# Fitting a nanobody to a phosphorelay protein

The site on this phosphorelay protein from Colwelliaceae poses a mixed chemical problem. Its helices carry acidic and hydrophobic side chains close together, and a neighbouring strand offers backbone groups for hydrogen bonding. A binder that covers such a surface displaces water from all of them and must offer enough in return.

Target sequence: MVIKLSVDGATTVAEIQEFDQALIQGYLENLGVSVVERMLDLYIQQSAIYLQEIEQAIATESQDDWQERCHKMKGAAASVGLMNIHAFMADIEKSTLPWAEKDQLIEQVSELNVEAIERFKVWLAKVS

Starting nanobody: DVQLVESGGGLVQAGGSLRLSCAASGFTFSRYAHYWGRQAPGKGREWVSGIFRSGNKKAYASSVKGRFTISRDNAKNTLYLQMNNLKPEDTALYYCAQFIWVRGLGLFMYWGQGTQVTVSS

A model of the two together, with the target as the first chain:
Amino acid sequence: MVIKLSVDGATTVAEIQEFDQALIQGYLENLGVSVVERMLDLYIQQSAIYLQEIEQAIATESQDDWQERCHKMKGAAASVGLMNIHAFMADIEKSTLPWAEKDQLIEQVSELNVEAIERFKVWLAKVS
Amino acid sequence: DVQLVESGGGLVQAGGSLRLSCAASGFTFSRYAHYWGRQAPGKGREWVSGIFRSGNKKAYASSVKGRFTISRDNAKNTLYLQMNNLKPEDTALYYCAQFIWVRGLGLFMYWGQGTQVTVSS
Repeated sequence: MVIKLSVDGATTVAEIQEFDQALIQGYLENLGVSVVERMLDLYIQQSAIYLQEIEQAIATESQDDWQERCHKMKGAAASVGLMNIHAFMADIEKSTLPWAEKDQLIEQVSELNVEAIERFKVWLAKVS
Repeated sequence: DVQLVESGGGLVQAGGSLRLSCAASGFTFSRYAHYWGRQAPGKGREWVSGIFRSGNKKAYASSVKGRFTISRDNAKNTLYLQMNNLKPEDTALYYCAQFIWVRGLGLFMYWGQGTQVTVSS
């Protein structure tokens, strides 16, 4: 049995990309690879903090804190062009699932984030 | 297609034990966290126990902690719930569940049909 939990927006087949290549290419051309690598390092630190804060929101059962911290992580991911993390955070930010199930979602996000960071490094090495 | 098939339920006396299994197919089992939920007649769903991707982190509802043990066998694509010292209030339909996020499509919850556990006093 299955149910979709996220709100479906306009369905387009185009532009489903793991990385915002236009954004990152613009950074590479204007700022250079060393700056992009430092932006990724900052994202790694910021996302760890936000995931910790989301865990605290779960522990205190605070819907306001959950939504605020999910929103911040969503924005951080978009700023470095990690579109899978951005989209996942957008899909869960306003979730009203029970808190134990939210904890399961955050574990998945945490694992996805590690994988996305590693794929970003590999991709960046190829294009720079 | 994603399939989750629960088994191992039955009728048991209070204080007894059962081991539930959830056979999974149609997705990469080892890449996801999984959990057990239960639903008693006329009541909402209750989260019971979860196990994360690594298997190092497990969580339990306070009502089952110390009595239930969750485990996974990634080679067999199977989730388990060992239930000891069963009580009449554990009577419910037990189901395994997971969240699958699909790029471009969104977040989905999958669950099986469940296996009935009935604990007589």

Every structure and binding effect described here is a model prediction, and none is an experimental measurement. Residues are numbered sequentially along each chain, without an antibody numbering scheme.

In the starting model, binder L107, M109 and W111 pair their backbones with target L5, I3 and M1. Binder F99 and W101, in the CDR3 loop, lie against the helices, as do Y32, A33 and Y35 in CDR1. Each round makes a mutation in the parent, meaning the best design so far, and only an improvement is carried forward.

## CDR2 and the hydrophobic side chains of CDR3

Problem 1. Would the R53H variant outcompete the parent for the target?

Solution. Plausibly not: they are predicted to be evenly matched, so the parent stays. Binder R53, in CDR2, has no steady partner. Histidine rests against target E111 and hydrogen-bonds to it, while binder Q113 gains contact with target M1. These additions bring no clear advantage, perhaps because a surface hydrogen bond largely replaces one made with water.

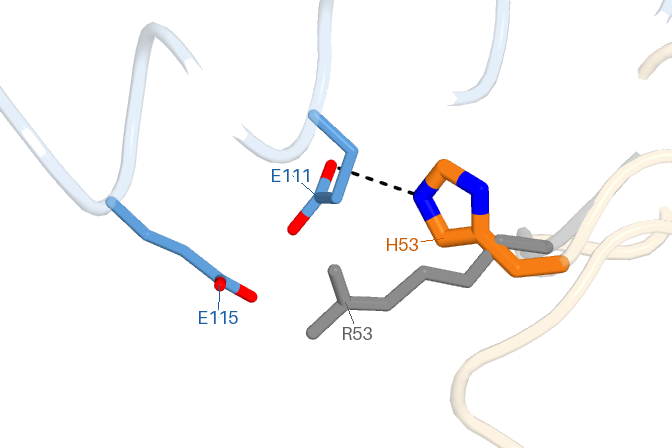
R53H near target E111 and E115, with the old side chain gray, the new one orange and target residues blue. The close-ups each come from a single predicted structure, whose polar contacts are dashed; the description keeps to bonds found in a majority of the models.

Problem 2. Can I order L107F without worrying about losing binding?

Solution. No, binding is predicted to drop. Binder L107, in CDR3, pairs its backbone with target L5 and nestles its side chain among target L5, F88 and L105. The variant cannot be placed reliably. Phenylalanine is also hydrophobic, so its larger, rigid ring is the likely difficulty.

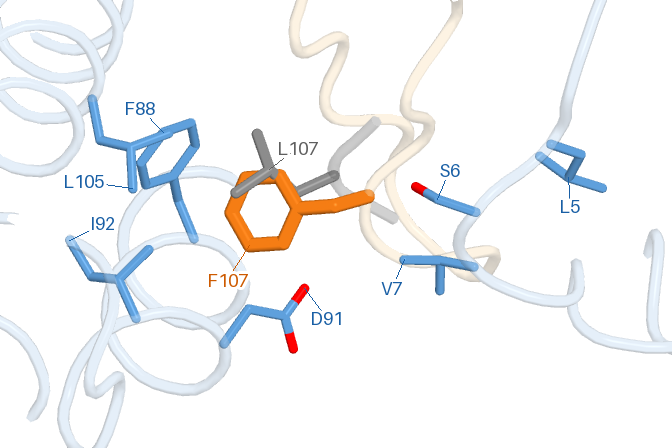
L107F among target L5, F88, I92 and L105.

Problem 3. Is the W101R variant worse at binding the target than the parent?

Solution. Yes, it is predicted to be far worse. Binder W101 spreads its indole ring over target N84, A87, F88 and L112, a mostly nonpolar helical patch. With arginine, no dependable bound arrangement emerges. A flexible, charged side chain is probably a poor cover for that surface.

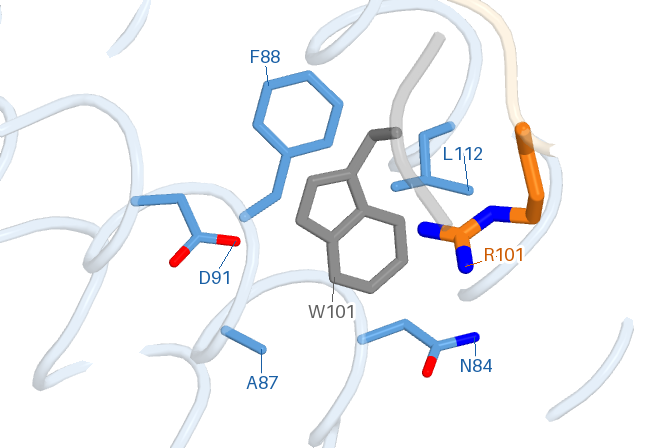
W101R, with the variant laid onto the parent's pose, beside target N84, A87, F88, D91 and L112.

Problem 4. Suppose I introduce F52Q. What happens to binding?

Solution. Predicted binding decreases. Binder F52, in CDR2, only grazes target D103. Glutamine hydrogen-bonds to target E107, and binder W101 gains a backbone hydrogen bond to target Q108. These contacts do not explain the loss, a reminder that extra hydrogen bonds need not improve a design.

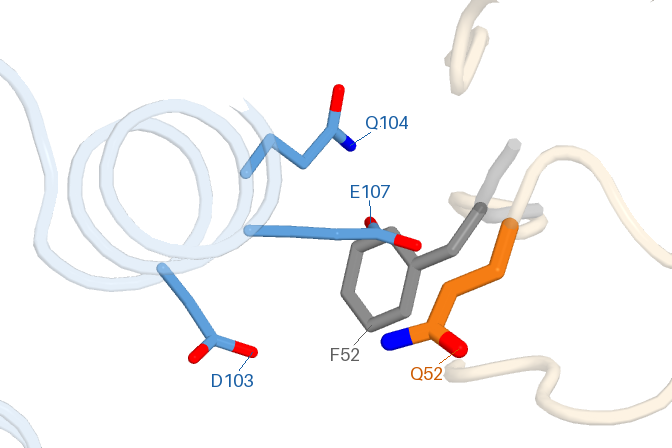
F52Q beside target D103, Q104 and E107.

Problem 5. How does the R53E variant stack up against the parent on binding?

Solution. It falls behind in the prediction. Binder R53 has no steady contact to lose, yet the glutamate variant's placement is uncertain. Repulsion from nearby target E111 and E115 is a reasonable inference, and it fits the tolerance for mostly neutral histidine in round 1.

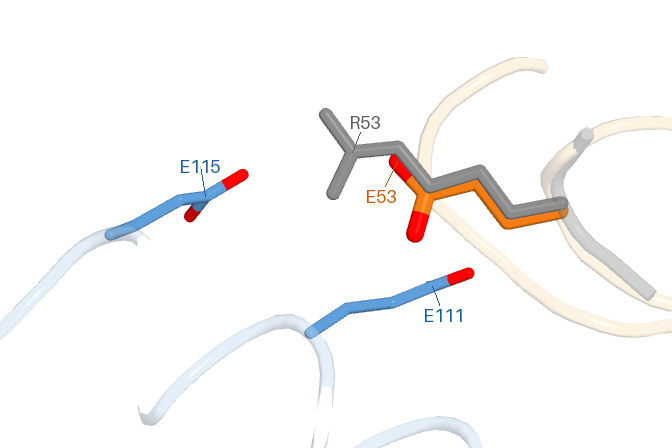
R53E near target E111 and E115.

Problem 6. Would the L107Q variant outcompete the parent for the target?

Solution. No, it is expected to lose by a wide margin. The model finds no convincing fit for this variant, which puts a polar amide where leucine meets target L5, F88 and L105. Burying an amide without partners is costly. Together with round 2, this suggests that binder position 107 needs both nonpolar character and a suitable shape.

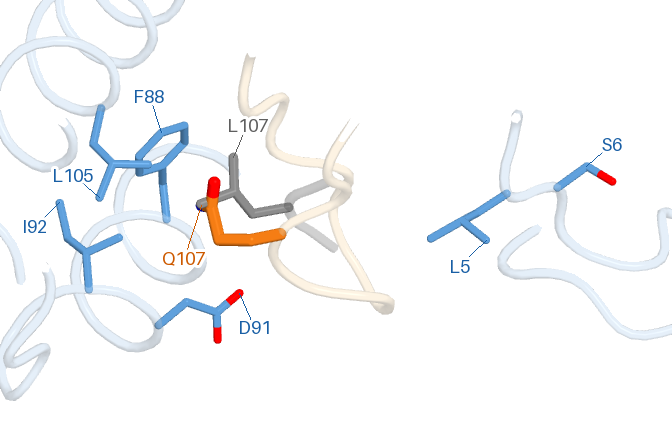
L107Q among target L5, F88, I92 and L105.

Problem 7. Can I order F52R without worrying about losing binding?

Solution. Yes, binding is predicted to improve, and this variant becomes the parent. Where phenylalanine only brushes target D103, arginine forms salt bridges with target E55 and D103 and lies along target E107. Binder R53 and W101 gain backbone hydrogen bonds to target E107 and Q108 respectively, and binder Q113 meets target M1. Since neutral glutamine fares poorly here, arginine's positive charge and reach probably account for the gain.

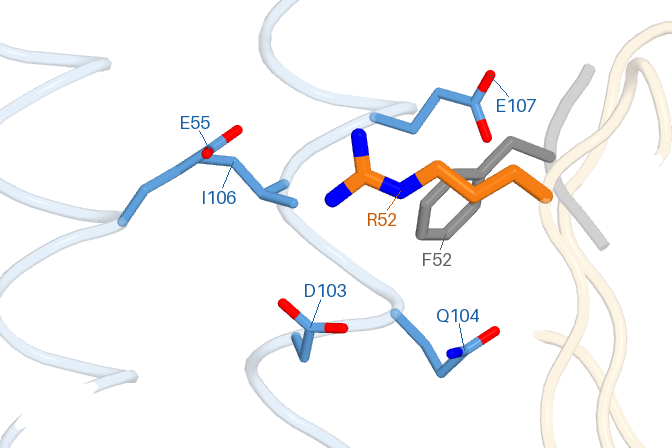
F52R beside target E55, D103 and E107.

## CDR3 along the target's strand

Problem 8. Is the G106E variant worse at binding the target than the parent?

Solution. Yes, its computed binding is much worse. Binder G106 makes only glancing contact with target S6 and D91, but it directly precedes the strand-pairing binder L107. The variant has no trustworthy pose. Glutamate might repel target D91, or there may simply be no room for a side chain.

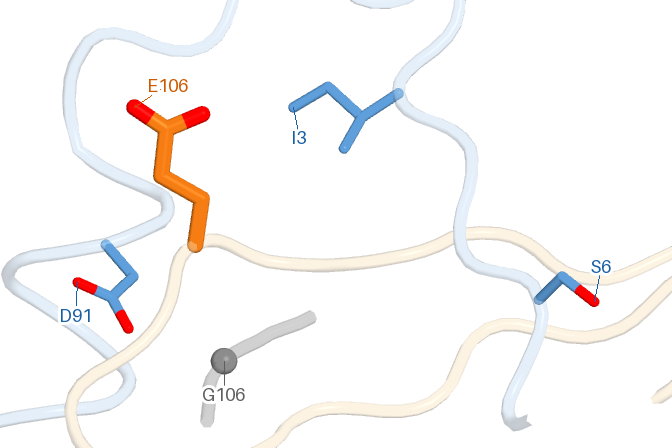
G106E near target I3, S6 and D91.

Problem 9. If I introduce Y110V, what happens to binding?

Solution. Predicted binding stays about the same, and the parent keeps its tyrosine. Either residue leans on target V2, so the aromatic ring appears dispensable. Elsewhere, binder W101 gains packing against target D91 but loses its backbone hydrogen bond to target Q108. Binder R103 picks up contact with target M83 and a hydrogen bond to the backbone of target Q17.

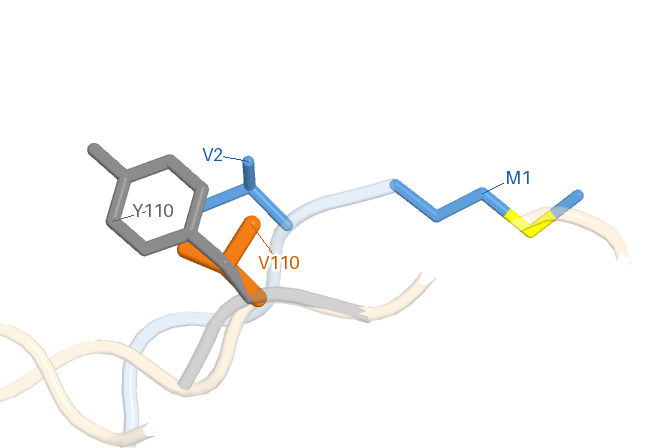
Y110V beside target M1 and V2.

Problem 10. How does the G106Y variant stack up against the parent on binding?

Solution. It is predicted to trail far behind. Glycine's light contact with target S6 and D91 again gives way to an uncertain placement. Tyrosine is uncharged, so repulsion cannot explain both mutations at binder position 106. Tight space, or a backbone conformation that favors glycine, would explain both.

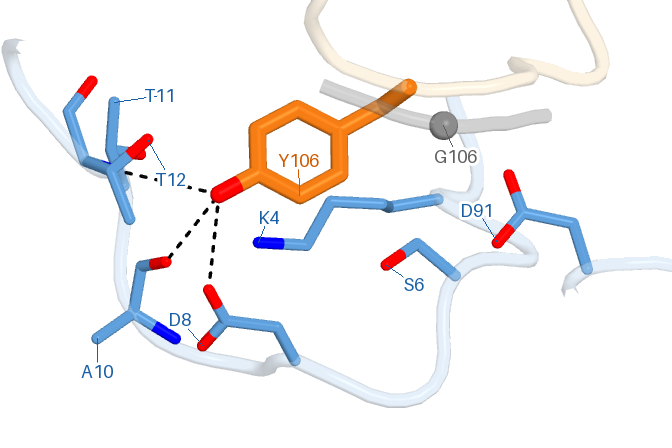
G106Y near target K4, S6, D8 and D91.

## The loops facing the helices

Problem 11. Would the R52H variant outcompete the parent for the target?

Solution. No, the prediction is that it would lose. Histidine stays against target E107 and hydrogen-bonds to it, but the salt bridges to target E55 and D103 disappear. Binder Y35 and R53 also lose hydrogen bonds, and binder F99 leaves target Q104, although binder A33 and W47 gain contacts. Shorter and mostly neutral, histidine seems unable to do arginine's job among these acids.

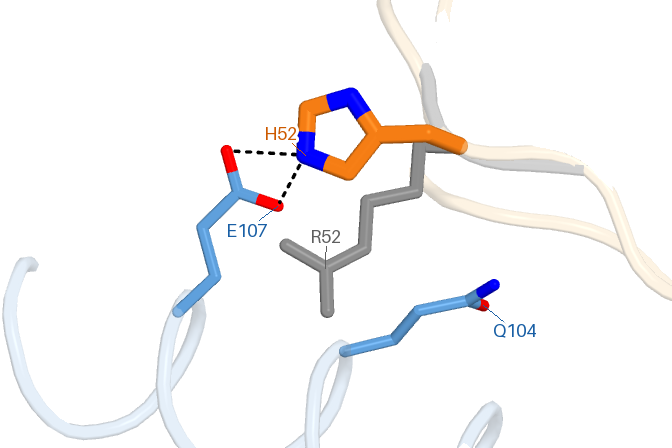
R52H beside target Q104 and E107, with the parent laid onto the variant's pose.

Problem 12. Can I order W101L without worrying about losing binding?

Solution. No, a steep drop is predicted. In this parent, binder W101 covers target N84, A87, F88 and L112, hydrogen-bonds to target D91 and makes a backbone hydrogen bond to target Q108. The leucine variant cannot be positioned with confidence. Hydrophobicity alone appears insufficient, since leucine lacks both the breadth of the indole and its hydrogen-bond donor.

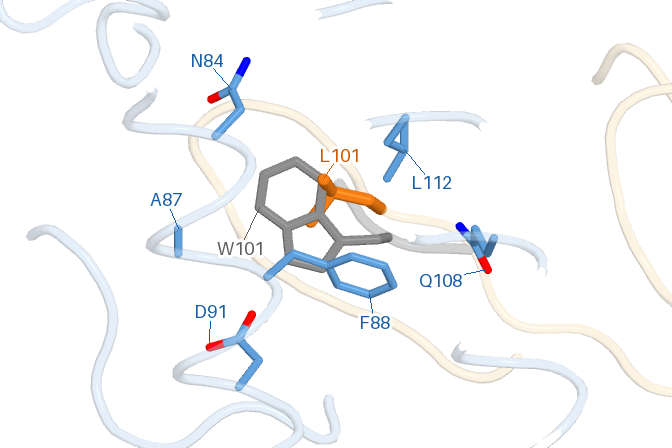
W101L among target N84, A87, F88, D91, Q108 and L112.

Problem 13. Is the R31E variant worse at binding the target than the parent?

Solution. Yes, it is far worse in the model. Binder R31, in CDR1, forms a salt bridge with target E115, whereas glutamate finds no lasting partner. Reversing the charge removes an attraction and probably adds a repulsion, and this round cannot separate the two effects.

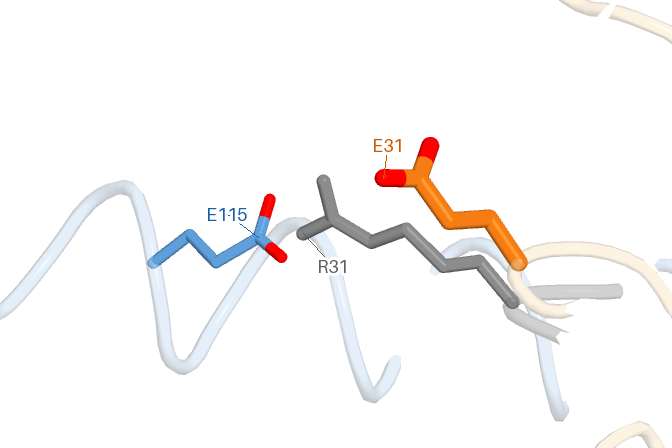
R31E near target E115.

Problem 14. Suppose I introduce A33G. What happens to binding?

Solution. Modelled binding increases, and A33G joins F52R in the parent. Alanine and glycine alike only skim target Q104 and E107, so the contact changes lie elsewhere. Binder H34 gains a backbone hydrogen bond to target Q104, binder K57 forms a salt bridge with target D103, and binder W101 settles against target D91. Removing the methyl group may let CDR1 adjust and the nanobody sit more closely on the helix.

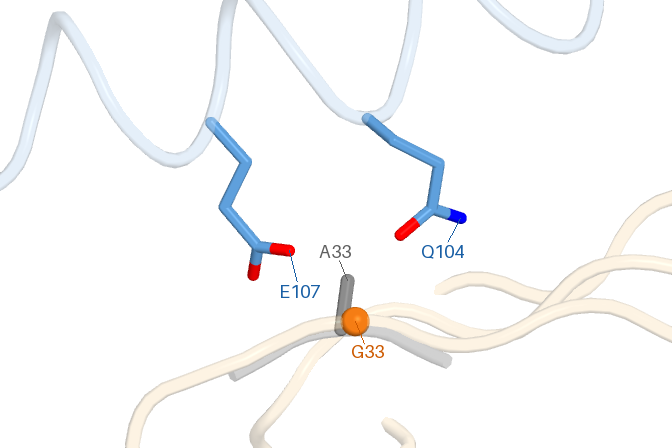
A33G beside target Q104 and E107.

Problem 15. How does the F99Y variant stack up against the parent on binding?

Solution. It is predicted to come out ahead, and it becomes the parent. Tyrosine keeps phenylalanine's contacts with target L5, L97, E101, Q104 and L105, along with the backbone hydrogen bond to target Q108. It adds a hydrogen bond to target E101 and a backbone hydrogen bond to target Q104. Binder G33 gains a backbone hydrogen bond to target E107, while binder H34 loses its bond to target Q104. The likely advantage is a hydroxyl that finds a partner without disturbing the ring's packing.

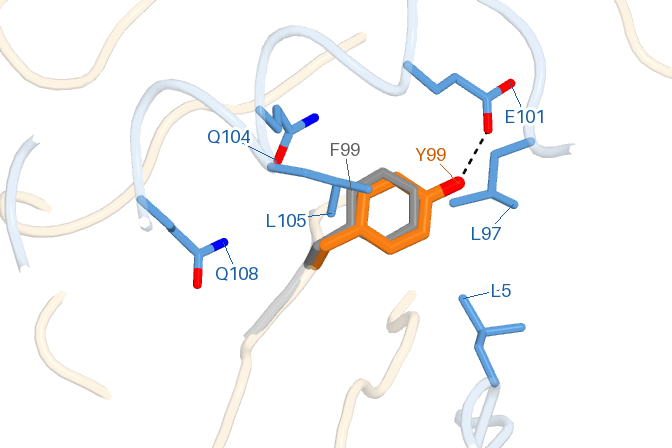
F99Y among target L5, L97, E101, Q104, L105 and Q108.

Problem 16. Would the W101M variant outcompete the parent for the target?

Solution. No, it is predicted to lose heavily. Methionine keeps contact with target F88 and L112, retains the backbone hydrogen bond to target Q108, and adds packing against target L105, Q108 and V109. However, it gives up target N84, A87 and D91. Binder G33 and Y99 lose backbone hydrogen bonds to target E107 and Q104 respectively, and binder R103 gains a salt bridge with target E18 while coming close to the like-charged target R119. As with arginine and leucine, the missing indole probably leaves the original patch poorly covered.

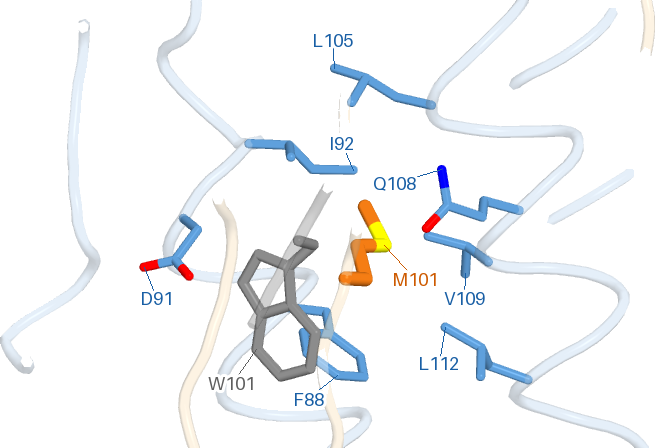
W101M among target F88, D91, L105, Q108, V109 and L112.

## The whole interface

The best design carries A33G, F52R and F99Y. It is predicted to bind far better than the starting nanobody, and its interface is modelled with confidence.

Final nanobody: DVQLVESGGGLVQAGGSLRLSCAASGFTFSRYGHYWGRQAPGKGREWVSGIRRSGNKKAYASSVKGRFTISRDNAKNTLYLQMNNLKPEDTALYYCAQYIWVRGLGLFMYWGQGTQVTVSS

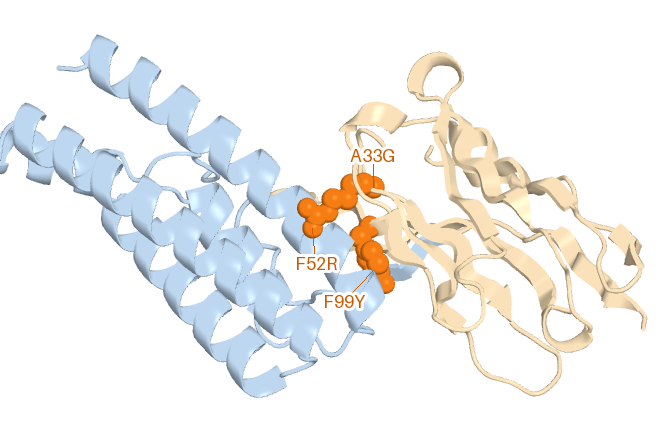
The final complex, with the target pale blue, the binder pale orange and the side chains that differ from the start shown as orange spheres.

The predictions favor a closely fitted hydrophobic core in CDR3. Binder position 101 does best with tryptophan, which spans the patch around target F88 and hydrogen-bonds to target D91. Binder position 107 prefers leucine against target L5 and L105, and binder position 99 prefers tyrosine, which combines ring packing with a bond to target E101. Backbone pairing through binder L107, M109 and W111 is present in both the starting and final designs, while binder position 110 accepts tyrosine or valine.

Around that core, the predictions favor positive charge where it reaches the target's acids: binder R52 for target E55 and D103, and binder R31 for target E115. Binder position 53 tolerates arginine or histidine. Glycine is favored at binder positions 33 and 106, so sparse contacts should not be taken as an invitation to add bulk.

The changes the predictions disfavor in the binder are glutamate at 31 or 53, glutamine or histidine at 52, a large side chain at 106, a bulkier or polar residue at 107, and the replacement of W101, even by hydrophobic leucine or methionine.